# Designing a minibinder for a DUF427 domain-containing protein

Target sequence: MPQRIPPQPGQESVWDYPRPPRLEPVSKRIQIIFNGQTIADTTAGYRVLETSHPPVYYLPPADIQMQYLQATTRGSFCEWKGNALYYHLSVGDKRVENVAWAYPTPTKNFQSIANYLAFYAQPMDACYVNSELVTPQPGEFYGGWITKDIVGPFKGTPGSWGW

Starting minibinder: DFFRYFFALLNADDAEIERFKEELLEEHRRRHGDRGLSELRRMFEAFREQPDDPDARYDLLYDILHFVFRPQ

Here is the predicted structure of the unmutated complex.
Amino acid sequence: MPQRIPPQPGQESVWDYPRPPRLEPVSKRIQIIFNGQTIADTTAGYRVLETSHPPVYYLPPADIQMQYLQATTRGSFCEWKGNALYYHLSVGDKRVENVAWAYPTPTKNFQSIANYLAFYAQPMDACYVNSELVTPQPGEFYGGWITKDIVGPFKGTPGSWGW
Amino acid sequence: DFFRYFFALLNADDAEIERFKEELLEEHRRRHGDRGLSELRRMFEAFREQPDDPDARYDLLYDILHFVFRPQ
């Protein structure tokens, strides 16, 4: 167990998040900008909370410019959520591979996010939660979104193996 | 495959570690593309050096295999 950062009023500690992960709806405005285009703009998202990870936001396809997304045949299995499917994103002359994922047939506890997309923040021009610019979760592989109300230490930092 | 690799690597010598590393890097690339390959290589380098703490070695092996086989 790493040394926790005590949350201040209005903050959440990722070390208070559960494992197995919890899904909850969010009313916060979520925006994604890529190559000058608004890719997503919604207040109808969900977030997944898991110990040591910043929240991962799942956005409804109805509020995403899906014409820019290309589903792949590539996927992986999560024991909690089911089989994930990766998406590529292309806008104009810019393209990022495997930048988003969705669960087309999620497990029972995650039915509310069926086909909702989650995005890595790092490759985007910007991601926002209630107009606050998101900091990507550290490391090369994790898809959590950090805002000032979320405190770590976060999985993905040096020395976090096993968290 | 997770548990097969886990038990095989837990007691592997350096030659076995190198073989499984190449297999797992290729499997990761097949599943996820290039994202995270540098981190995965660093994790294998750390694992080969055999950390002083046995629990750290166990945790690193677990993270390596989760990196390859666990989705987001």

Every structure and binding effect here comes from computation, with nothing measured.

## Helices 2 and 3 and the binder's tail

Here's what lysine in place of Arg30 and phenylalanine in place of Ala46 do to this binder: they lower its predicted affinity. Before, Arg30's backbone hydrogen-bonds to the target's Arg74, and Ala46 rests against the target's Trp161. The mutant has no reliable pose. A ring may crowd Trp161, but we can't separate the substitutions, so we keep the starting sequence as the working design.

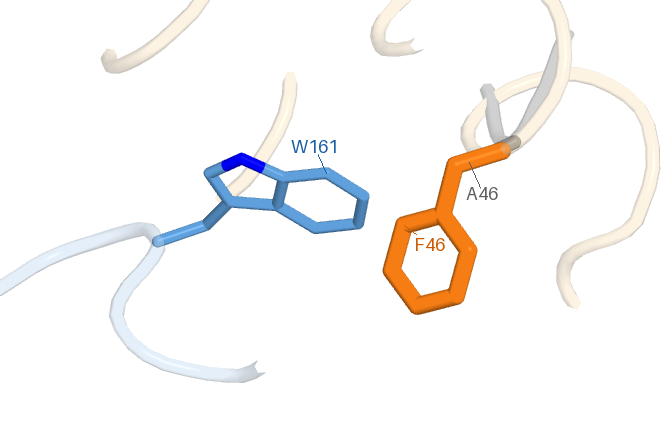
Phenylalanine in place of Ala46 near Trp161, overlaid on the earlier pose, with the old side chain gray, the new one orange and the target blue. Only one of the repeated predictions is pictured each time, with dashes for its possible hydrogen bonds; a bond that most other predictions lack is treated as absent in the text.

Due to methionine in place of Gln72, the modelled interaction is undermined. This terminal glutamine lies against the target's Trp101 and hydrogen-bonds to its Tyr120 and the backbone of its Phe141 and Gly143. Methionine has no amide to make those bonds, which may be why the mutant can't be placed with confidence. Gln72 stays.

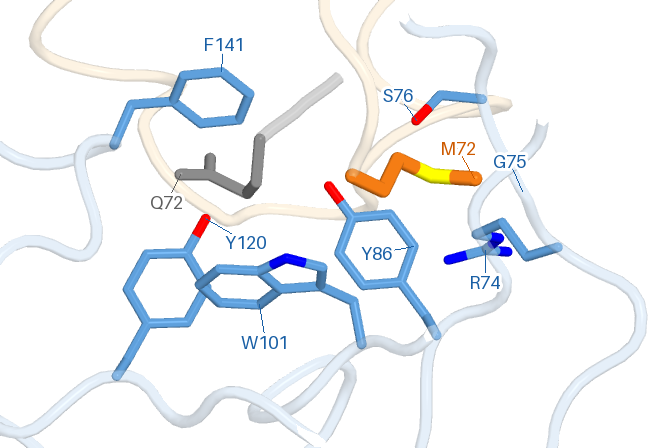
Methionine in place of Gln72, overlaid on the earlier pose, near the target's Trp101, Tyr120 and Phe141.

## Around the target's Trp161 and Glu140

What glycine in place of Met43 does, basically, is boost predicted binding, and by a lot. The methionine, in helix 3, packs against the target's Trp161; glycine hardly reaches it, and the binder's Ala46 loses touch too. But helix 4 gains contacts: Ile64 and Phe67 now meet Trp161, and Asp63 meets the target's Gly162. Removing a side chain seems to let the tryptophan settle against that helix. This mutant becomes the working design.

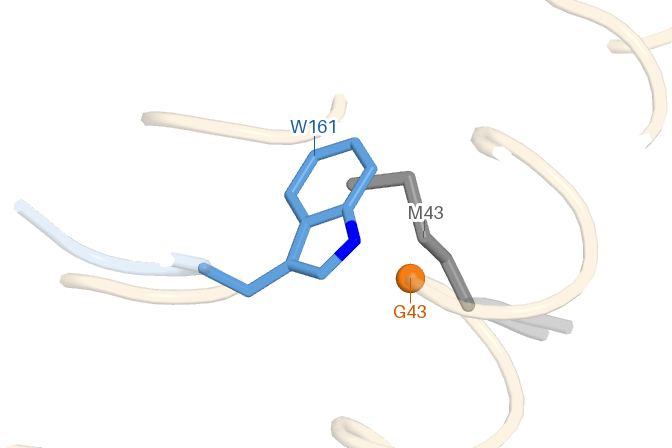
Glycine in place of Met43, beside the target's Trp161.

Next, asparagine in place of Asp63 and methionine in place of Ile64, both in helix 4: a probable severe impairment. Asp63 forms a salt bridge with the target's Lys155 and a hydrogen bond to its Gly162 backbone, while Ile64 packs against Trp161. The mutant's pose is uncertain. Asparagine keeps the shape but drops the charge, a plausible cause, though methionine may contribute. We take neither.

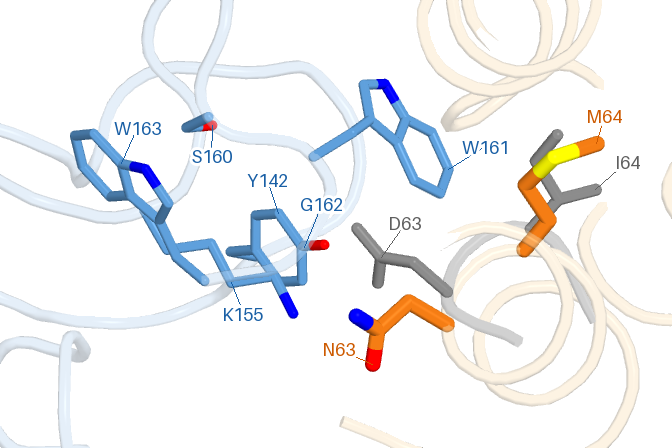
Asparagine in place of Asp63 and methionine in place of Ile64, near the target's Lys155, Trp161 and Gly162.

Swapping in leucine in place of Phe67 is expected to leave a much weaker binder. From helix 4, the phenylalanine touches the target's Phe141, Tyr142 and Trp161. Leucine is hydrophobic too, but smaller and not flat, and no dependable pose emerges. This aromatic cluster appears to need a ring, so we keep it.

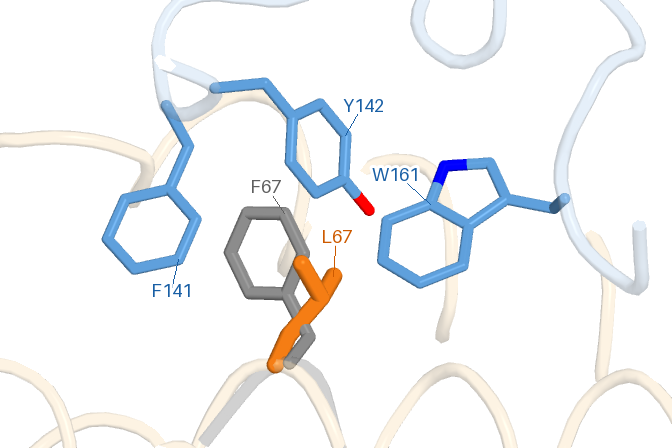
Leucine in place of Phe67, overlaid on the earlier pose, among the target's Phe141, Tyr142 and Trp161.

Here's what tyrosine in place of Glu39 and methionine in place of Arg70 do: they lower computed affinity. Glu39, in helix 3, contacts the target's Glu140 and hydrogen-bonds to its Trp161 through the side chain. Tyrosine gives up Glu140, reaches the target's Tyr142, Gly156 and Ser160, and bonds to Trp161 through its backbone instead. In the tail, methionine trades a salt bridge with the target's Glu79 for packing on its Phe77. The new contacts apparently don't repay the losses, and we drop the pair.

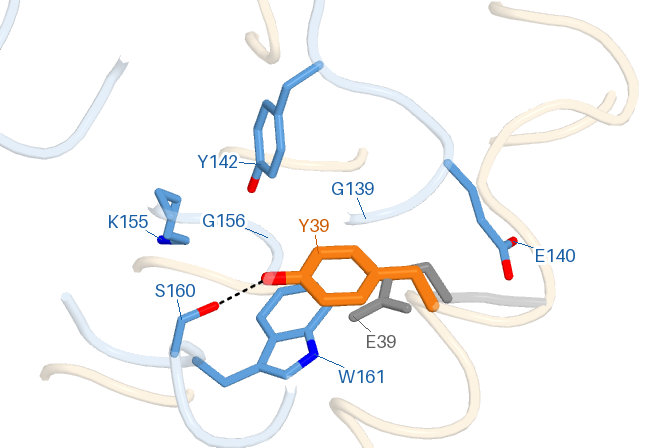
Tyrosine in place of Glu39, near the target's Glu140, Tyr142, Ser160 and Trp161.

Due to leucine in place of Asp63, the predicted interaction is badly undermined, and we can't trust any pose. Leucine can neither pair with the target's Lys155 nor hydrogen-bond to the Gly162 backbone through its side chain. Together with the asparagine mutant, this suggests that the negative charge matters. Asp63 stays.

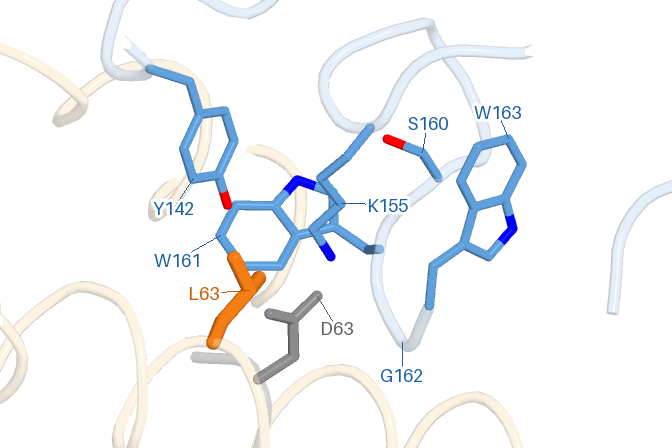
Leucine in place of Asp63, overlaid on the earlier pose, near the target's Lys155, Trp161 and Gly162.

What glutamine in place of Glu39 does is sharply reduce modelled binding. You might expect relief, since Glu39 sits near the target's similarly charged Glu140. Yet glutamine, while still touching the target's Gly139 and Trp161, loses the hydrogen bonds to Trp161 and Glu140, and the binder's Arg42 loses its salt bridge to Glu140. The glutamate seems to organize this polar network, and we retain it.

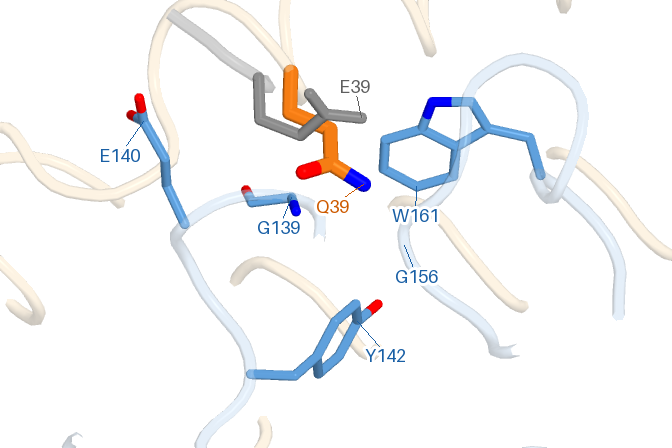
Glutamine in place of Glu39, near the target's Gly139, Glu140 and Trp161.

## The target's Phe141 and the binder's loops

Now glutamine in place of Phe7, tyrosine in place of Phe67 and lysine in place of Arg70: a probable improvement. Position 7, in helix 1, has no lasting target contact either way. Tyrosine keeps the ring against the target's Phe141, Tyr142 and Trp161, and lysine keeps the salt bridge to its Glu79. These unchanged contacts don't explain the gain, and all three substitutions enter the working design together.

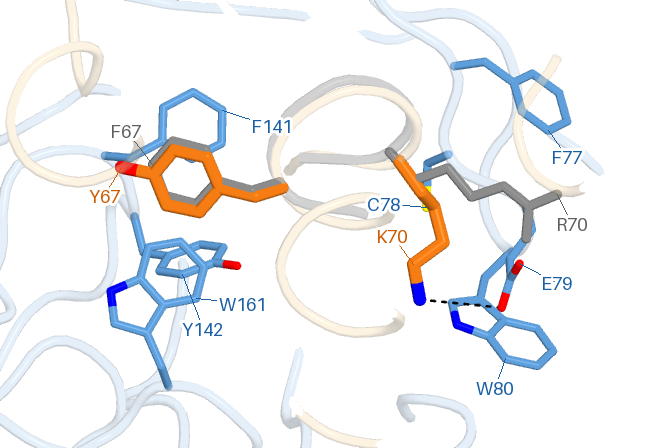
Tyrosine in place of Phe67 and lysine in place of Arg70, near the target's Glu79, Phe141, Tyr142 and Trp161.

Swapping in methionine in place of both Arg35 and Leu40 is predicted to leave a far weaker binder. Arg35, in the loop after helix 2, lies against the target's Tyr120 and Phe141, while Leu40 only grazes its Trp161. No clear pose remains. Arginine's flat, charged tip suits aromatic rings, so its loss is a suspect, though not a proven one. We discard both.

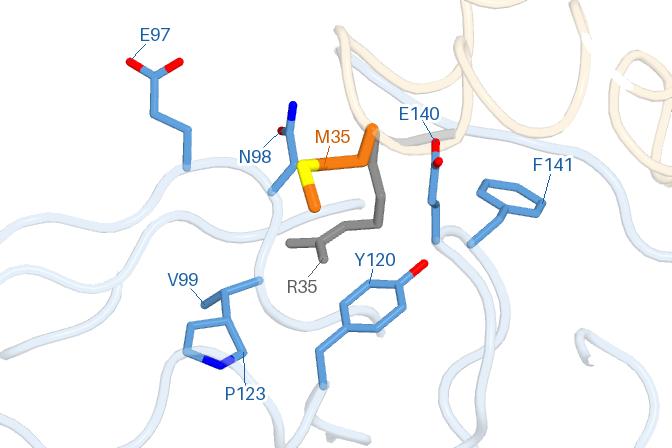
Methionine in place of Arg35, overlaid on the earlier pose, near the target's Tyr120, Glu140 and Phe141.

Here's what histidine in place of Arg31, asparagine in place of Arg35 and phenylalanine in place of Lys70 do: they greatly lower predicted affinity. Where Arg31 only skims the target, histidine engages its Gly75 and Ser76. Asparagine keeps the target's Tyr120 and bonds to its Asn98 backbone, but lets go of Phe141. Phenylalanine exchanges the Glu79 salt bridge for the target's Phe77 and Cys78. The binder's Glu39 also loses Glu140. Any of these changes could matter, and none is kept.

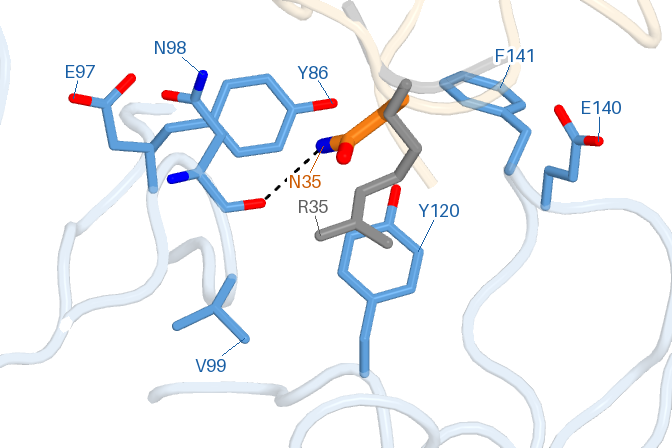
Asparagine in place of Arg35, near the target's Asn98, Tyr120 and Phe141.

## Helices 3 and 4

Due to isoleucine in place of Leu60 and tyrosine in place of Phe69, both in helix 4, the computed interaction is reinforced. Locally little changes: position 60 still packs against the target's Trp161, and position 69 only brushes the target around Phe77. Elsewhere, the binder's Arg31, Arg35 and Glu39 gain contacts with the target's Ser76, Glu140 and Trp161, respectively, while Lys70's salt bridge and some backbone hydrogen bonds go. A subtle reseating may be responsible. We carry both substitutions forward.

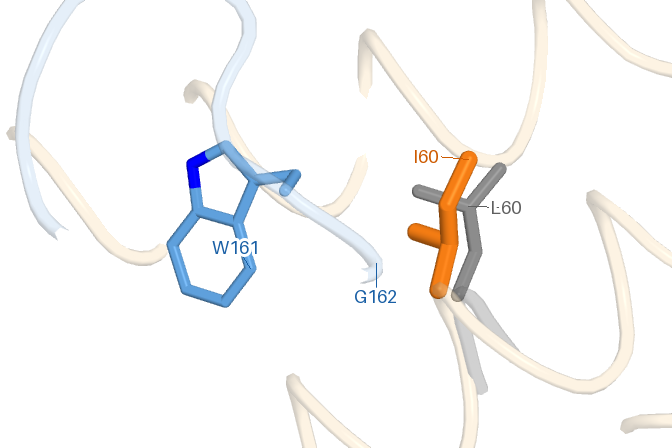
Isoleucine in place of Leu60, beside the target's Trp161 and Gly162.

What glutamate in place of Arg42 and phenylalanine in place of Tyr67 do, basically, is leave predicted binding about as it was. Position 42 loses its salt bridge to the target's Glu140. Position 67 loses a hydrogen bond that the tyrosine by now makes to the target's Gly139 backbone, but keeps its aromatic packing. The binder's Glu39 shifts from Trp161 to the backbone of Glu140 and Phe141, perhaps compensating. Neither lost bond looks essential, and the working design stands.

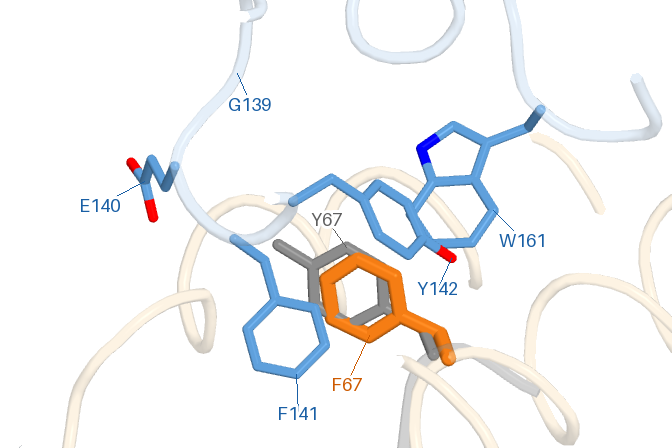
Phenylalanine in place of Tyr67, near the target's Gly139, Phe141, Tyr142 and Trp161.

Take histidine in place of Arg31, aspartate in place of Glu39 and valine in place of Ala46: a probable impairment. Histidine touches the target's Ser76 without arginine's hydrogen bond. Valine packs against the target's Trp161, as alanine again does in the working design. Aspartate stays by the target's Glu140 but loses Gly139 and Trp161, suggesting that position 39 needs length as well as charge. The blame may be shared, and we leave all three behind.

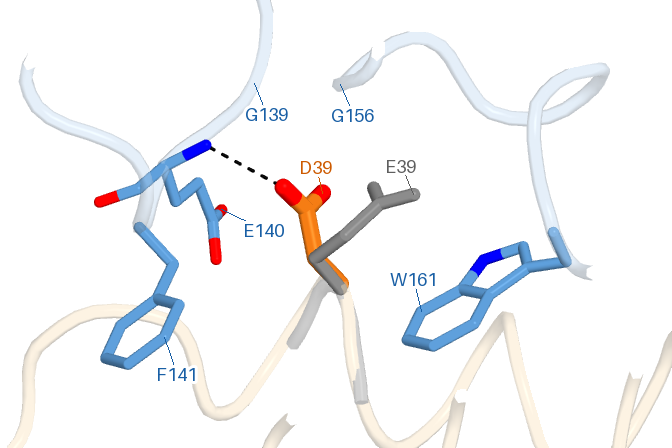
Aspartate in place of Glu39, near the target's Gly139, Glu140 and Trp161.

## Helix 2 and neighboring positions

Swapping in asparagine in place of His32 should, by prediction, leave a much weaker binder. This helix 2 histidine packs against the target's Tyr86 and Phe141, hydrogen-bonds to Tyr86, and bonds through its backbone to Asn98. Asparagine makes only glancing contacts, and the neighboring Arg31 loses the target's Ser76. Polarity alone seems insufficient without the ring. His32 stays.

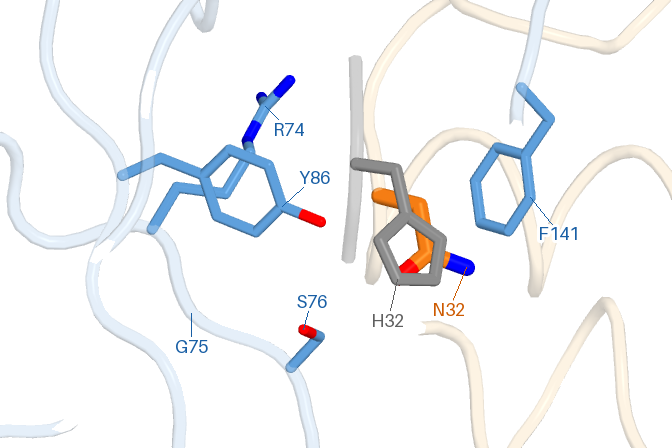
Asparagine in place of His32, near the target's Ser76, Tyr86 and Phe141.

Here's what asparagine in place of His28 and lysine in place of Arg29 do: they cut modelled affinity steeply. Position 28 no longer rests on the target's Phe141, and position 29 loses its backbone hydrogen bond to the target's Arg74. The binder's Glu39 also loses its bonds to Glu140 and Trp161. Uncovering Phe141 may contribute, but the effects are entangled, and we keep neither substitution.

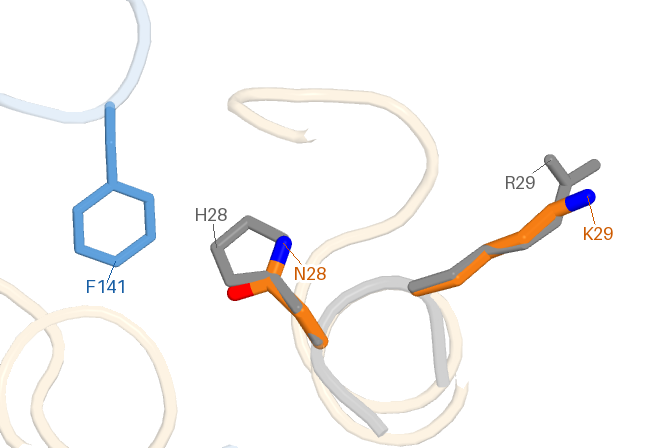
Asparagine in place of His28 and lysine in place of Arg29, with the target's Phe141.

Due to tyrosine in place of both Leu40 and Ala46, the predicted interaction is severely undermined. In helix 3, Leu40 is at the fringe of the target's Trp161 and Ala46 sits against it. With both rings added, the pose becomes doubtful. Crowding would fit the other mutants that enlarge position 46, though none changes it alone. The working design is unchanged.

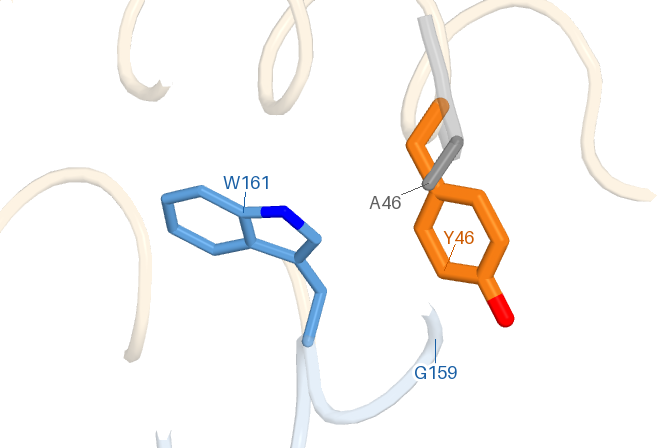
Tyrosine in place of Ala46, near the target's Gly159 and Trp161.

What phenylalanine in place of His28, methionine in place of Arg31 and glutamine in place of Gly33 do is greatly reduce expected binding. Phenylalanine keeps the contact with the target's Phe141. Methionine trades the Ser76 hydrogen bond for packing on the target's Phe77, and glutamine, in the loop, engages the target's Arg74 and Asn98. However, the binder's His32 loses Tyr86, as in the asparagine mutant, and Glu39 loses its Trp161 hydrogen bond. Those losses may outweigh the gains, and we set this mutant aside.

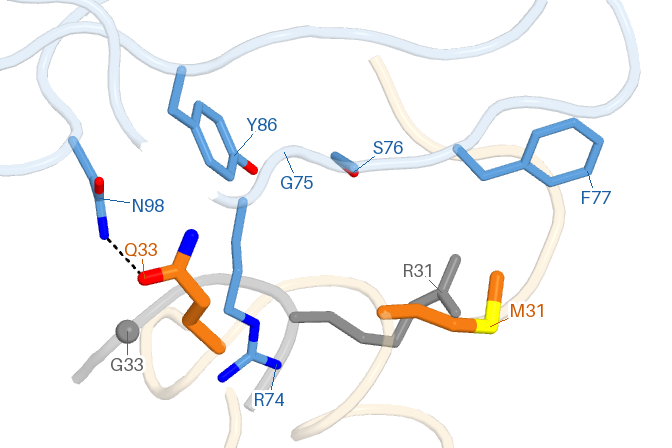
Methionine in place of Arg31 and glutamine in place of Gly33, near the target's Arg74, Ser76, Phe77 and Asn98.

## The whole interface

The best design overall carries Gln7, Gly43, Ile60, Tyr67, Tyr69 and Lys70. It has a confidently modelled interface and is predicted to bind far better than the starting design.

Final sequence: DFFRYFQALLNADDAEIERFKEELLEEHRRRHGDRGLSELRRGFEAFREQPDDPDARYDILYDILHYVYKPQ

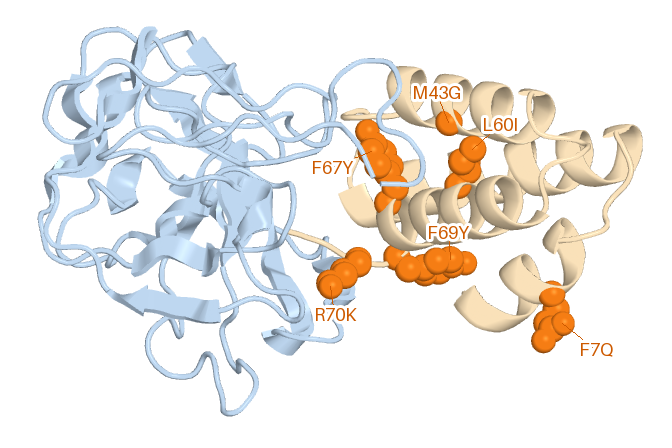
The final complex, with the target pale blue, the binder pale orange and side chains that differ from the start as orange spheres.

So what does this target want? The predictions favor room for its Trp161, with glycine at binder position 43, probably a small residue at 46, and aliphatic side chains at 60 and 64. They favor an aromatic ring at 67, tyrosine or phenylalanine, against the target's Phe141, Tyr142 and Trp161.

They also favor specific polar partners: Asp63 for the target's Lys155, Glu39 for its Glu140 and Trp161, His32 for its Tyr86 and Phe141, and Gln72 for the backbone around its Phe141 and Gly143. His28, Arg31 and Arg35 look worth keeping too, though they are only ever changed alongside other residues.

What the predictions discourage is adding bulk to helix 3 around Trp161, removing the rings at 32 or 67, neutralizing 39 or 63, and giving up the amide at 72, even for a side chain of much the same size.